The target is a bacterial chorismate mutase: MADDKIEELRREIDEINDILLSLIADRQEISVAIGAIKVSRGLELYSEEREAELLEKFREDALERDLDPEYVEELMRVVLEHSRAAQRRIVGGGS

The starting binder is a nanobody: EVQLVESGGGLVQAGGSLRLSCVASGITISGKLGAWYRQPPGNERDWVATIYRDESFYADSVKGRFTVSRDNAKNTLYLQMNSLEPEDTATYYCWDYRRDIWGQGTLVTVSS

Modelled complex:
């Protein structure tokens, strides 16, 4: 009975993990597309000020969901770092 | 194993046209963002074009002359290059954003 309940909850986590991966993939694609648009319009790819604003918003959104804002910020820094790396490929030239 | 294979390069006179292809295996590029880059001899790799959903974006140097497209049934990305100039001489690469991988490249040489 306890083993059946644990297995049920693990299947629920598996479903959530599938959704998380799909969202990560979609977000990355959109980030690269935004980068291409910015480069085609002569706009800068990176703004330290805009990233700081975004991270503060993530912290606020975390509090609304009763999540630890430090945890959410840490997660989103990794996401943003990979988005920047993908966008830098559009500028070319080894960086 | 994921591979991108570019083809269609060659020697062409200025003003001519070429169509490049990039066939993917081990990964689906149908319906996904696709991009072309080029590396002129002795220079760094430069972005050329990106296709996303039903929109396309181009570097200023190729705008109006190059067209990116794809055939989802064949898992293939294309680059139609018209009004070619000697400055378009480069090795052309397709790129997959998910794996951050490149193909082997296909050489385009434009003679005056």
């Amino acid at each position: 009975m306890a083993d059946d309940k644990i297995e049920e909850l693990r299947r629920e986590i598996d479903e959530i993990n599938d959704i998380l991966l799909s969202l990560i993939a979609d977000r990355q694609e959109i980030s690269v597309a935004i980068g291409a648009i910015k480069v085609s319009r002569g706009l800068e790819l990176y703004s330290e000020e805009r990233e700081a604003e975004l991270l503060e918003k993530f912290r606020e959104d975390a509090l609304e969901r009763d999540l630890d804002p430090e945890y959410v910020e840490e997660l989103m820094r990794v996401v943003l770092e990979h988005s920047r790396a993908a966008q830098r490929r559009i500028v070319g030239g080894g960086s | 194993e994921v591979q991108l294979v570019e083809s269609g390069g060659g020697l062409v006179q200025a003003g001519g046209s070429l169509r490049l292809s990039c066939v993917a295996s081990g990964i689906t590029i149908s319906g996904k963002l696709g991009a072309w880059y080029r590396q002129p001899p002795g220079n760094e790799r430069d972005w050329v074009a990106t296709i996303y959903r039903d929109e396309s974006f181009y570097a200023d140097s190729v705008k109006g002359r190059f067209t990116v497209s794809r055939d989802n049934a064949k898992n293939t990305l294309y680059l139609q290059m018209n009004s070619l100039e000697p400055e378009d001489t480069a090795t052309y690469y397709c790129w997959d954003y998910r794996r951050d991988i490149w193909g082997q490249g296909t050489l385009v040489t434009v003679s005056s």

The site runs along a target helix from Ala25 to Ser40 and also takes in Arg89 and Ile90 on another helix, plus the glycine-rich tail beyond them. The main helix is acidic at one end, around Asp26 and Glu29, and turns nonpolar through Val32, Ala33, Ala36 and Ile37. The nanobody meets this surface with all three CDR loops and part of its framework.

Residues are numbered sequentially along each chain, without an antibody numbering scheme. Every structure and outcome here is computed, and none rests on a binding measurement. Each round makes one or more swaps in the template, the best design so far, and is judged against it.

The first round puts glutamine in place of the binder's Gly31, which only grazes the target's Glu29, and valine in place of Tyr97, which lies against the target's Gln28, Glu29 and Val32. The variant ranks about level, so the template stays.

Gln31 finds no lasting partner, and Val97 keeps only the target's Val32. The binder's Leu33 loses its backbone hydrogen bond to Glu29, but its Ser30 bonds to that glutamate, its Lys32 pairs with Asp26 and its Tyr52 reaches Ile30. Gains and losses may simply cancel.

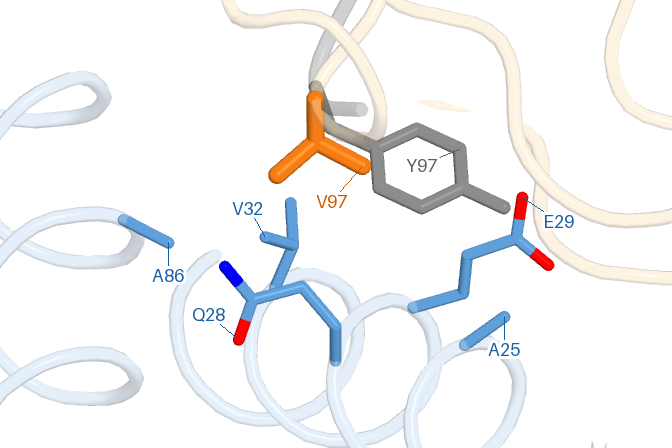
Valine in place of Tyr97 near the target's Gln28, Glu29 and Val32, with the old side chain gray, the new one orange and target residues blue. In every panel, a dashed line is a polar contact in that particular model; the discussion ignores those that don't recur across predictions.

Next come asparagine in place of Leu33 and isoleucine in place of Tyr52. Both old residues rest on the target's Glu29 and Ala33, and the leucine also covers Val32 and makes that backbone hydrogen bond. The pair ranks far worse, with no reliable docked structure. A polar amide is probably a poor cover for this nonpolar patch, though the lost ring could matter as much.

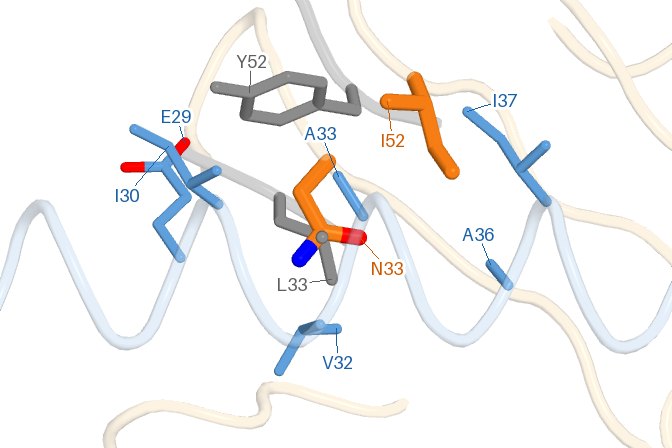
Asparagine in place of Leu33 and isoleucine in place of Tyr52, by the target's Glu29, Val32 and Ala33.

Round three tries phenylalanine in place of Gly31, at the edge of the target's Glu29, and leucine in place of Tyr52, over Glu29 and Ala33. This is predicted to be severely damaging, and the binder's placement becomes uncertain. Leucine may not reproduce the ring's flat face, or phenylalanine may crowd CDR1.

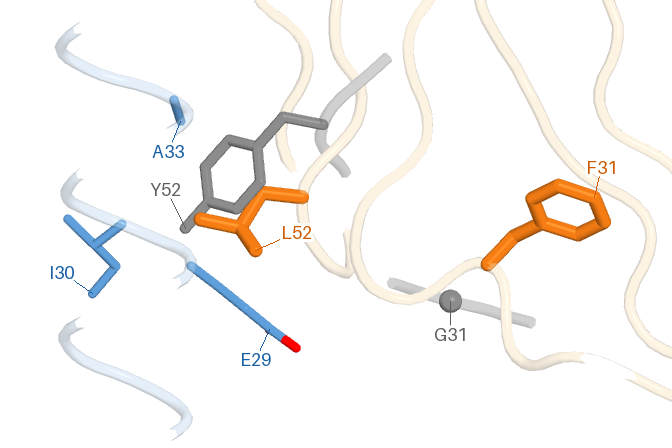
Phenylalanine in place of Gly31 and leucine in place of Tyr52, near the target's Glu29, Ile30 and Ala33.

The same two positions then take serine in place of Gly31 and tryptophan in place of Tyr52, again opposite the target's Glu29 and Ala33. The design ranks far worse and has no convincing binding mode. Since position 31 accepted glutamine earlier, suspicion falls on the tryptophan, which may be too large, but the swaps are not tested apart.

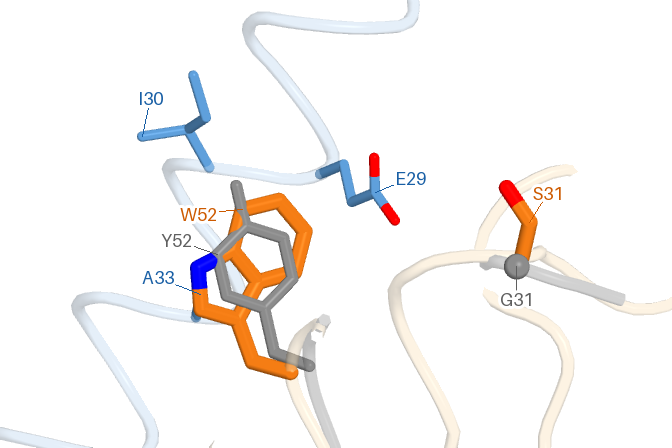
Serine in place of Gly31 and tryptophan in place of Tyr52, laid onto the template's pose beside the target's Glu29, Ile30 and Ala33.

Further along CDR2, alanine goes in place of Ser56, which has no steady target contact, and tyrosine in place of Phe57, which covers the target's Ala36 and Ile37. Both are predicted to be tolerated, without enough change to replace the template. Ala56 stays clear of the target and Tyr57 covers the same residues, so the added hydroxyl seems to leave the ring's job intact.

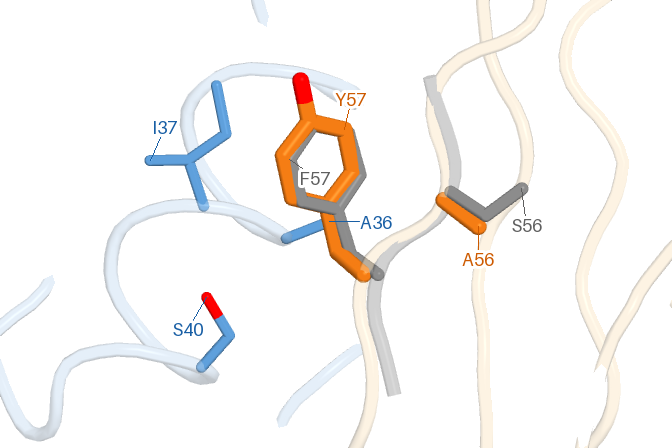
Alanine in place of Ser56 and tyrosine in place of Phe57, near the target's Ala36, Ile37 and Ser40.

Round six brings aspartate in place of Thr28 and lysine in place of Arg99, two binder residues with no stable hold on the target. The result ranks worse, and its docking is unreliable. Direct contacts do not explain this, although extra negative charge may be unwelcome near an acidic site.

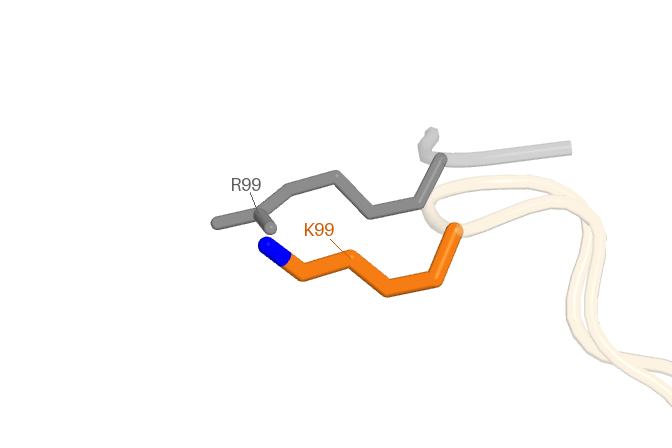
Lysine in place of the binder's Arg99, with no target residue close enough to draw.

Arginine now goes in place of both Ser30, which has no steady partner, and Gly31, which brushes the target's Glu29. The double swap is predicted to be highly damaging, leaving no trustworthy complex. Positive charge might seem a natural match for this end of the helix, but two long side chains could crowd or reshape the loop.

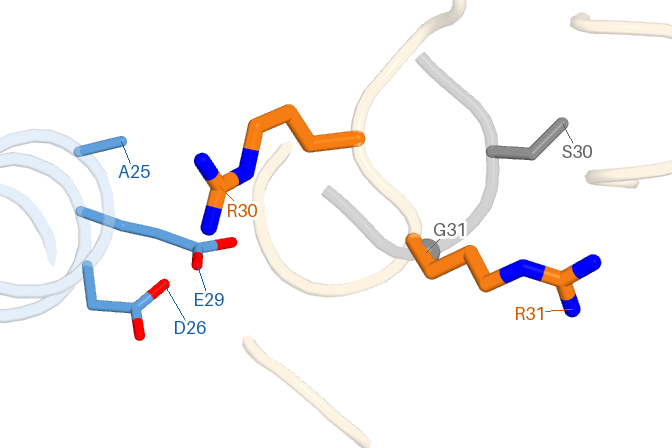
Arginines in place of Ser30 and Gly31, laid onto the template's pose near the target's Ala25, Asp26 and Glu29.

Round eight uses phenylalanine in place of Tyr52, over the target's Glu29 and Ala33, and tyrosine in place of Phe57, over its Ala36 and Ile37. This ranks better, and both swaps enter the template.

Each ring keeps its partners, so the contacts offer no clear explanation. Tyr57 appeared in a neutral pair earlier, which hints that Phe52 is responsible without proving it. Removing a hydroxyl could make the ring easier to bury against the helix while preserving its shape.

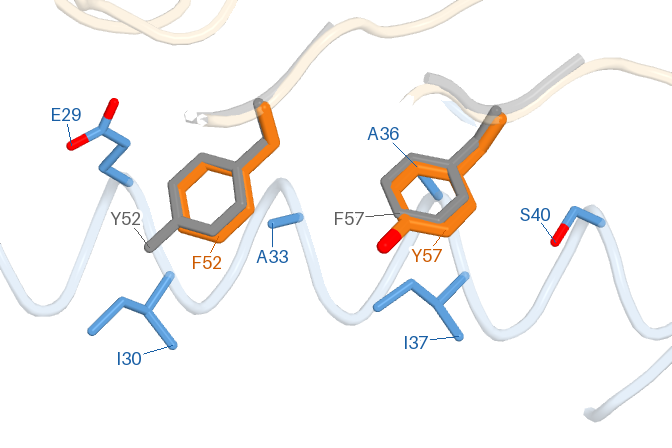
Phenylalanine in place of Tyr52 and tyrosine in place of Phe57, along the target's Glu29, Ala33, Ala36 and Ile37.

The following round sets leucine in place of Gly34 and alanine in place of Ser56. Neither old residue makes steady contact with the target. The combination is predicted to be advantageous and becomes the template.

The new side chains make no steady contact either, yet the interface shifts. The binder's Tyr58 backbone and Lys63 now form hydrogen bonds to the target's Ser40. The binder's Tyr37 trades packing on Arg89 and Ile90 for Gly93, and its Trp95 eases off Val32. The effect is presumably indirect, perhaps through firmer loops, and cannot be assigned to either swap alone.

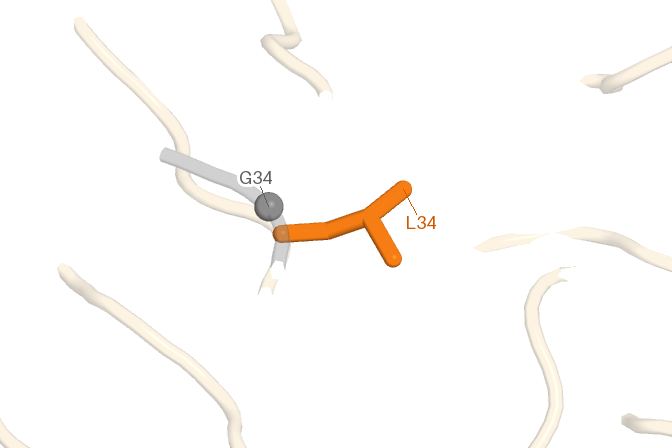
Leucine in place of the binder's Gly34, with no target residue near enough to show.

In round ten, aspartate stands in place of Tyr57, the ring on the target's Ala36 and Ile37, and arginine in place of Tyr97, the ring on its Gln28, Glu29 and Val32. The design ranks far worse and cannot be placed with confidence. Burying a carboxylate against nonpolar residues is likely costly, and Arg97 may also be repelled by the target's Arg89.

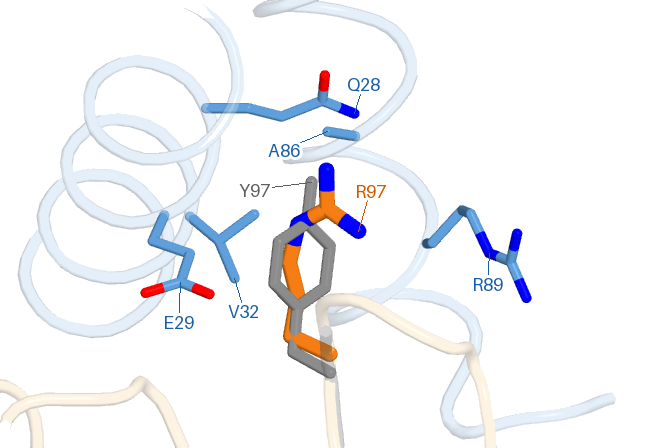
Arginine in place of Tyr97, near the target's Gln28, Glu29, Val32 and Arg89.

Then comes arginine in place of Lys32, which just reaches the target's Glu29, with serine in place of Asp100, which forms a salt bridge with the target's Arg89. The swaps are predicted to be tolerated, with no real gain, and are not kept.

Arg32 forms salt bridges with the target's Asp26 and Glu29, while Ser100 holds Arg89 through a hydrogen bond. The binder's Tyr97 also picks up Ala86. Better charge pairing on one side may offset weaker pairing on the other.

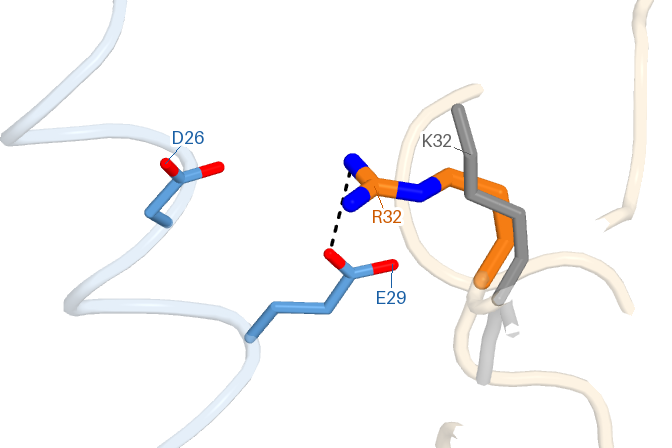
Arginine in place of Lys32, beside the target's Asp26 and Glu29.

Round twelve places threonine in place of Tyr58, whose backbone bonds to the target's Ser40, and tryptophan in place of Tyr97, against the target's Gln28, Glu29 and Val32. This variant ranks worse.

Trp97 gains no new partners despite its size, and Thr58 hardly reaches Ser40. The binder's Lys63 also lets go of that serine, and its Tyr37 loses a hydrogen bond to the Arg89 backbone. The loosened hold on Ser40 is a plausible cause, though the larger ring could contribute.

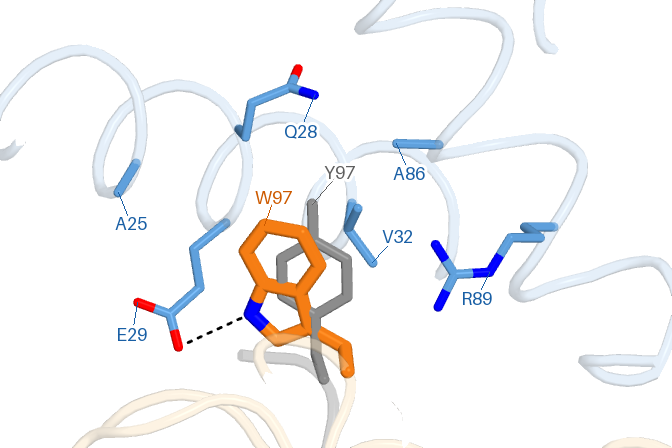
Tryptophan in place of Tyr97, among the target's Gln28, Glu29, Val32, Ala86 and Arg89.

A single swap follows, aspartate in place of Thr50, which sits on the target's Ala36. It is predicted to be severely damaging, and no dependable pose emerges. An alanine has nothing to offer a charged group, so the aspartate would probably give up its surrounding water with no compensation.

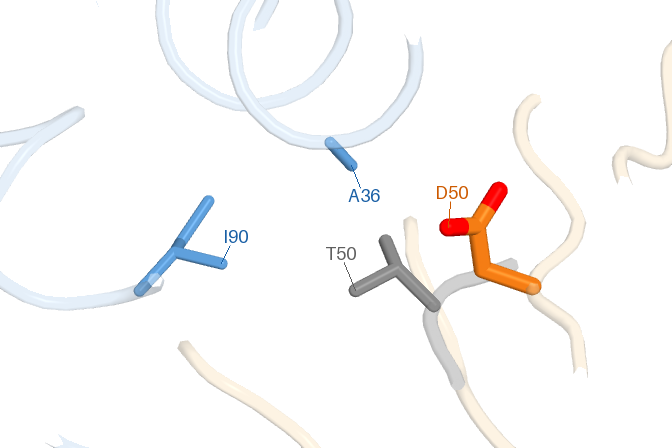
Aspartate in place of Thr50, near the target's Ala36 and Ile90.

Round fourteen has isoleucine in place of Arg53, which skims the target's Ile30, and serine in place of Arg98. In the current template, Arg98 lies along the target's Ala25 and Glu29 and forms salt bridges with Asp26 and Glu29. The design ranks far worse, with its position on the target unresolved. Serine has neither the reach nor the charge for those bridges, making their loss the likelier cause.

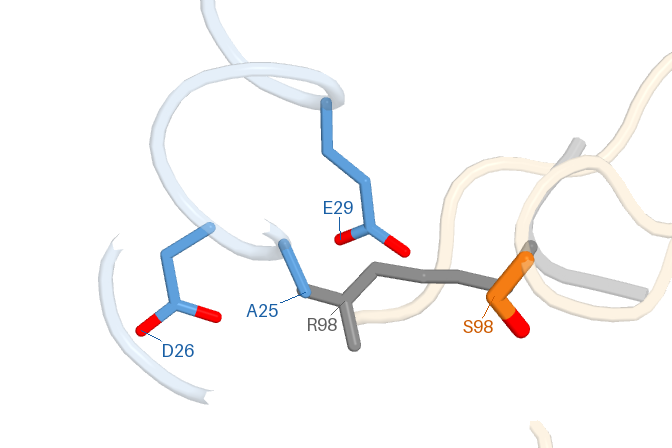
Serine in place of Arg98, opposite the target's Ala25, Asp26 and Glu29.

Next is glutamate in place of Leu33, the residue that covers the target's Glu29, Val32 and Ala33 and bonds to Glu29 through its backbone. On its own, this swap ranks far worse and yields no credible complex. It likely both strips the nonpolar cover and sets one acid beside another. The earlier asparagine result also fits a need for a hydrophobic side chain here.

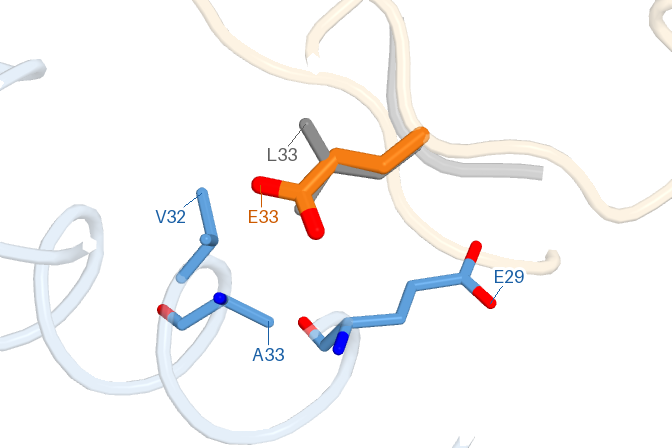
Glutamate in place of Leu33, facing the target's Glu29, Val32 and Ala33.

Round sixteen pairs threonine in place of Tyr57, on the target's Ala36 and Ile37, with arginine in place of Asp100, the partner of the target's Arg89. Together they are predicted to be damaging.

Thr57 still touches both residues, but Arg100 brings a positive charge close to Arg89. The binder's Trp47 loses Ala36 and Val39, and its Tyr37 loses the bond to the Arg89 backbone, although Tyr37 and Thr50 gain packing on Ile90. Repulsion is a reasonable explanation, given that neutral serine at position 100 was tolerated, but the missing ring may count too.

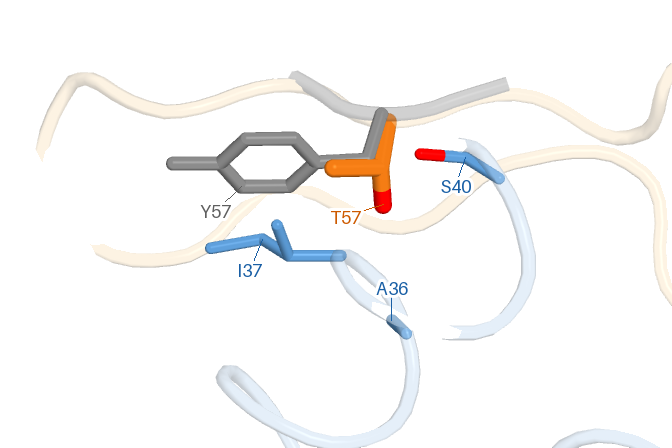
Threonine in place of Tyr57, by the target's Ala36, Ile37 and Ser40.

Methionine then goes in place of Phe52, which by now covers the target's Glu29, Ile30 and Ala33, and isoleucine in place of Arg98, the partner of its Asp26 and Glu29. The variant ranks far worse, and the prediction settles on no reliable arrangement. Losing either the rigid ring or the salt bridges could account for it.

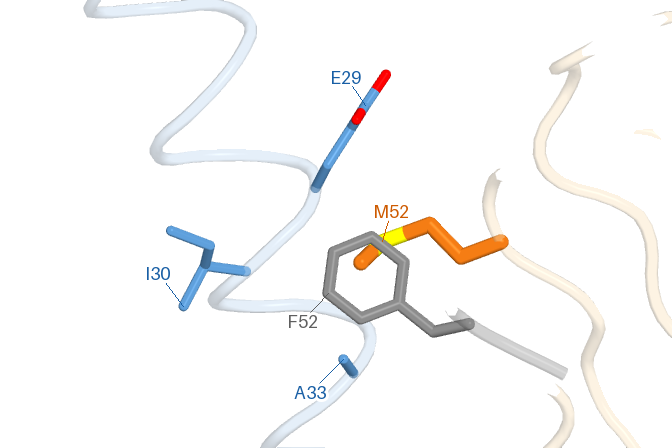
Methionine in place of Phe52, over the target's Glu29, Ile30 and Ala33.

Round eighteen tests glutamine in place of Tyr97, which rests on the target's Gln28, Glu29 and Val32. The swap ranks better and joins the template.

Gln97 keeps Glu29 and Val32 but releases Gln28. The binder's Tyr37 loses its bond to the Arg89 backbone, its Arg98 no longer packs along Glu29 but keeps the salt bridges, and its Trp102 leaves Gly93. These losses do not explain the gain. A slim, neutral, polar side chain may simply suit this partly charged spot, which would fit the lack of benefit in the variants with valine, arginine or tryptophan.

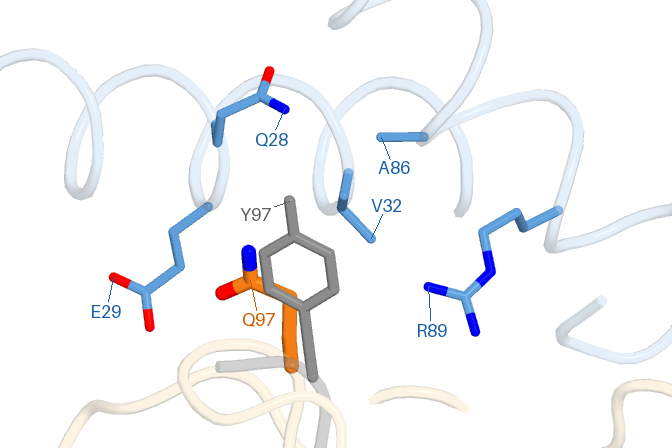
Glutamine in place of Tyr97, near the target's Gln28, Glu29, Val32 and Arg89.

That template is the best design overall. It carries Leu34, Phe52, Ala56, Tyr57 and Gln97, ranks far better than the start, and has a confidently predicted interface.

Its sequence is: EVQLVESGGGLVQAGGSLRLSCVASGITISGKLLAWYRQPPGNERDWVATIFRDEAYYADSVKGRFTVSRDNAKNTLYLQMNSLEPEDTATYYCWDQRRDIWGQGTLVTVSS

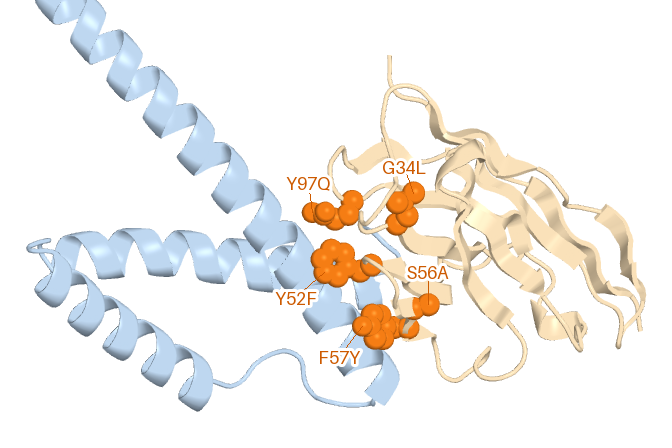
The whole final complex, with the target pale blue, the binder pale orange and the side chains that differ from the start as orange spheres.

For this target, the predictions favor an uncharged, largely hydrophobic cover over the middle of the helix. The binder supplies Leu33 and Trp95 on the target's Val32, a phenylalanine at 52 on Ile30 and Ala33, a small neutral Thr50 on Ala36, and a ring at 57 on Ala36 and Ile37. Glutamine is the preferred residue tried at 97, and Leu34 with Ala56 appears to help indirectly.

Around that core, the favored design matches charges, with the binder's Arg98 on the target's Asp26 and Glu29 and its Asp100 on Arg89. Its Tyr58 backbone and Lys63 hold the target's Ser40, its Trp47 spans Ala36, Val39, Ser40 and Ile90, and its Tyr37, Arg45 and Trp102 meet the glycine tail.

The clearest things to avoid are acids at binder positions 33 and 50, each predicted to be highly damaging alone. Paired swaps also argue, less directly, against an acid at 57, a positive charge facing the target's Arg89, twin arginines at 30 and 31, losing Arg98, and replacing the six-membered ring at 52 with something aliphatic or larger.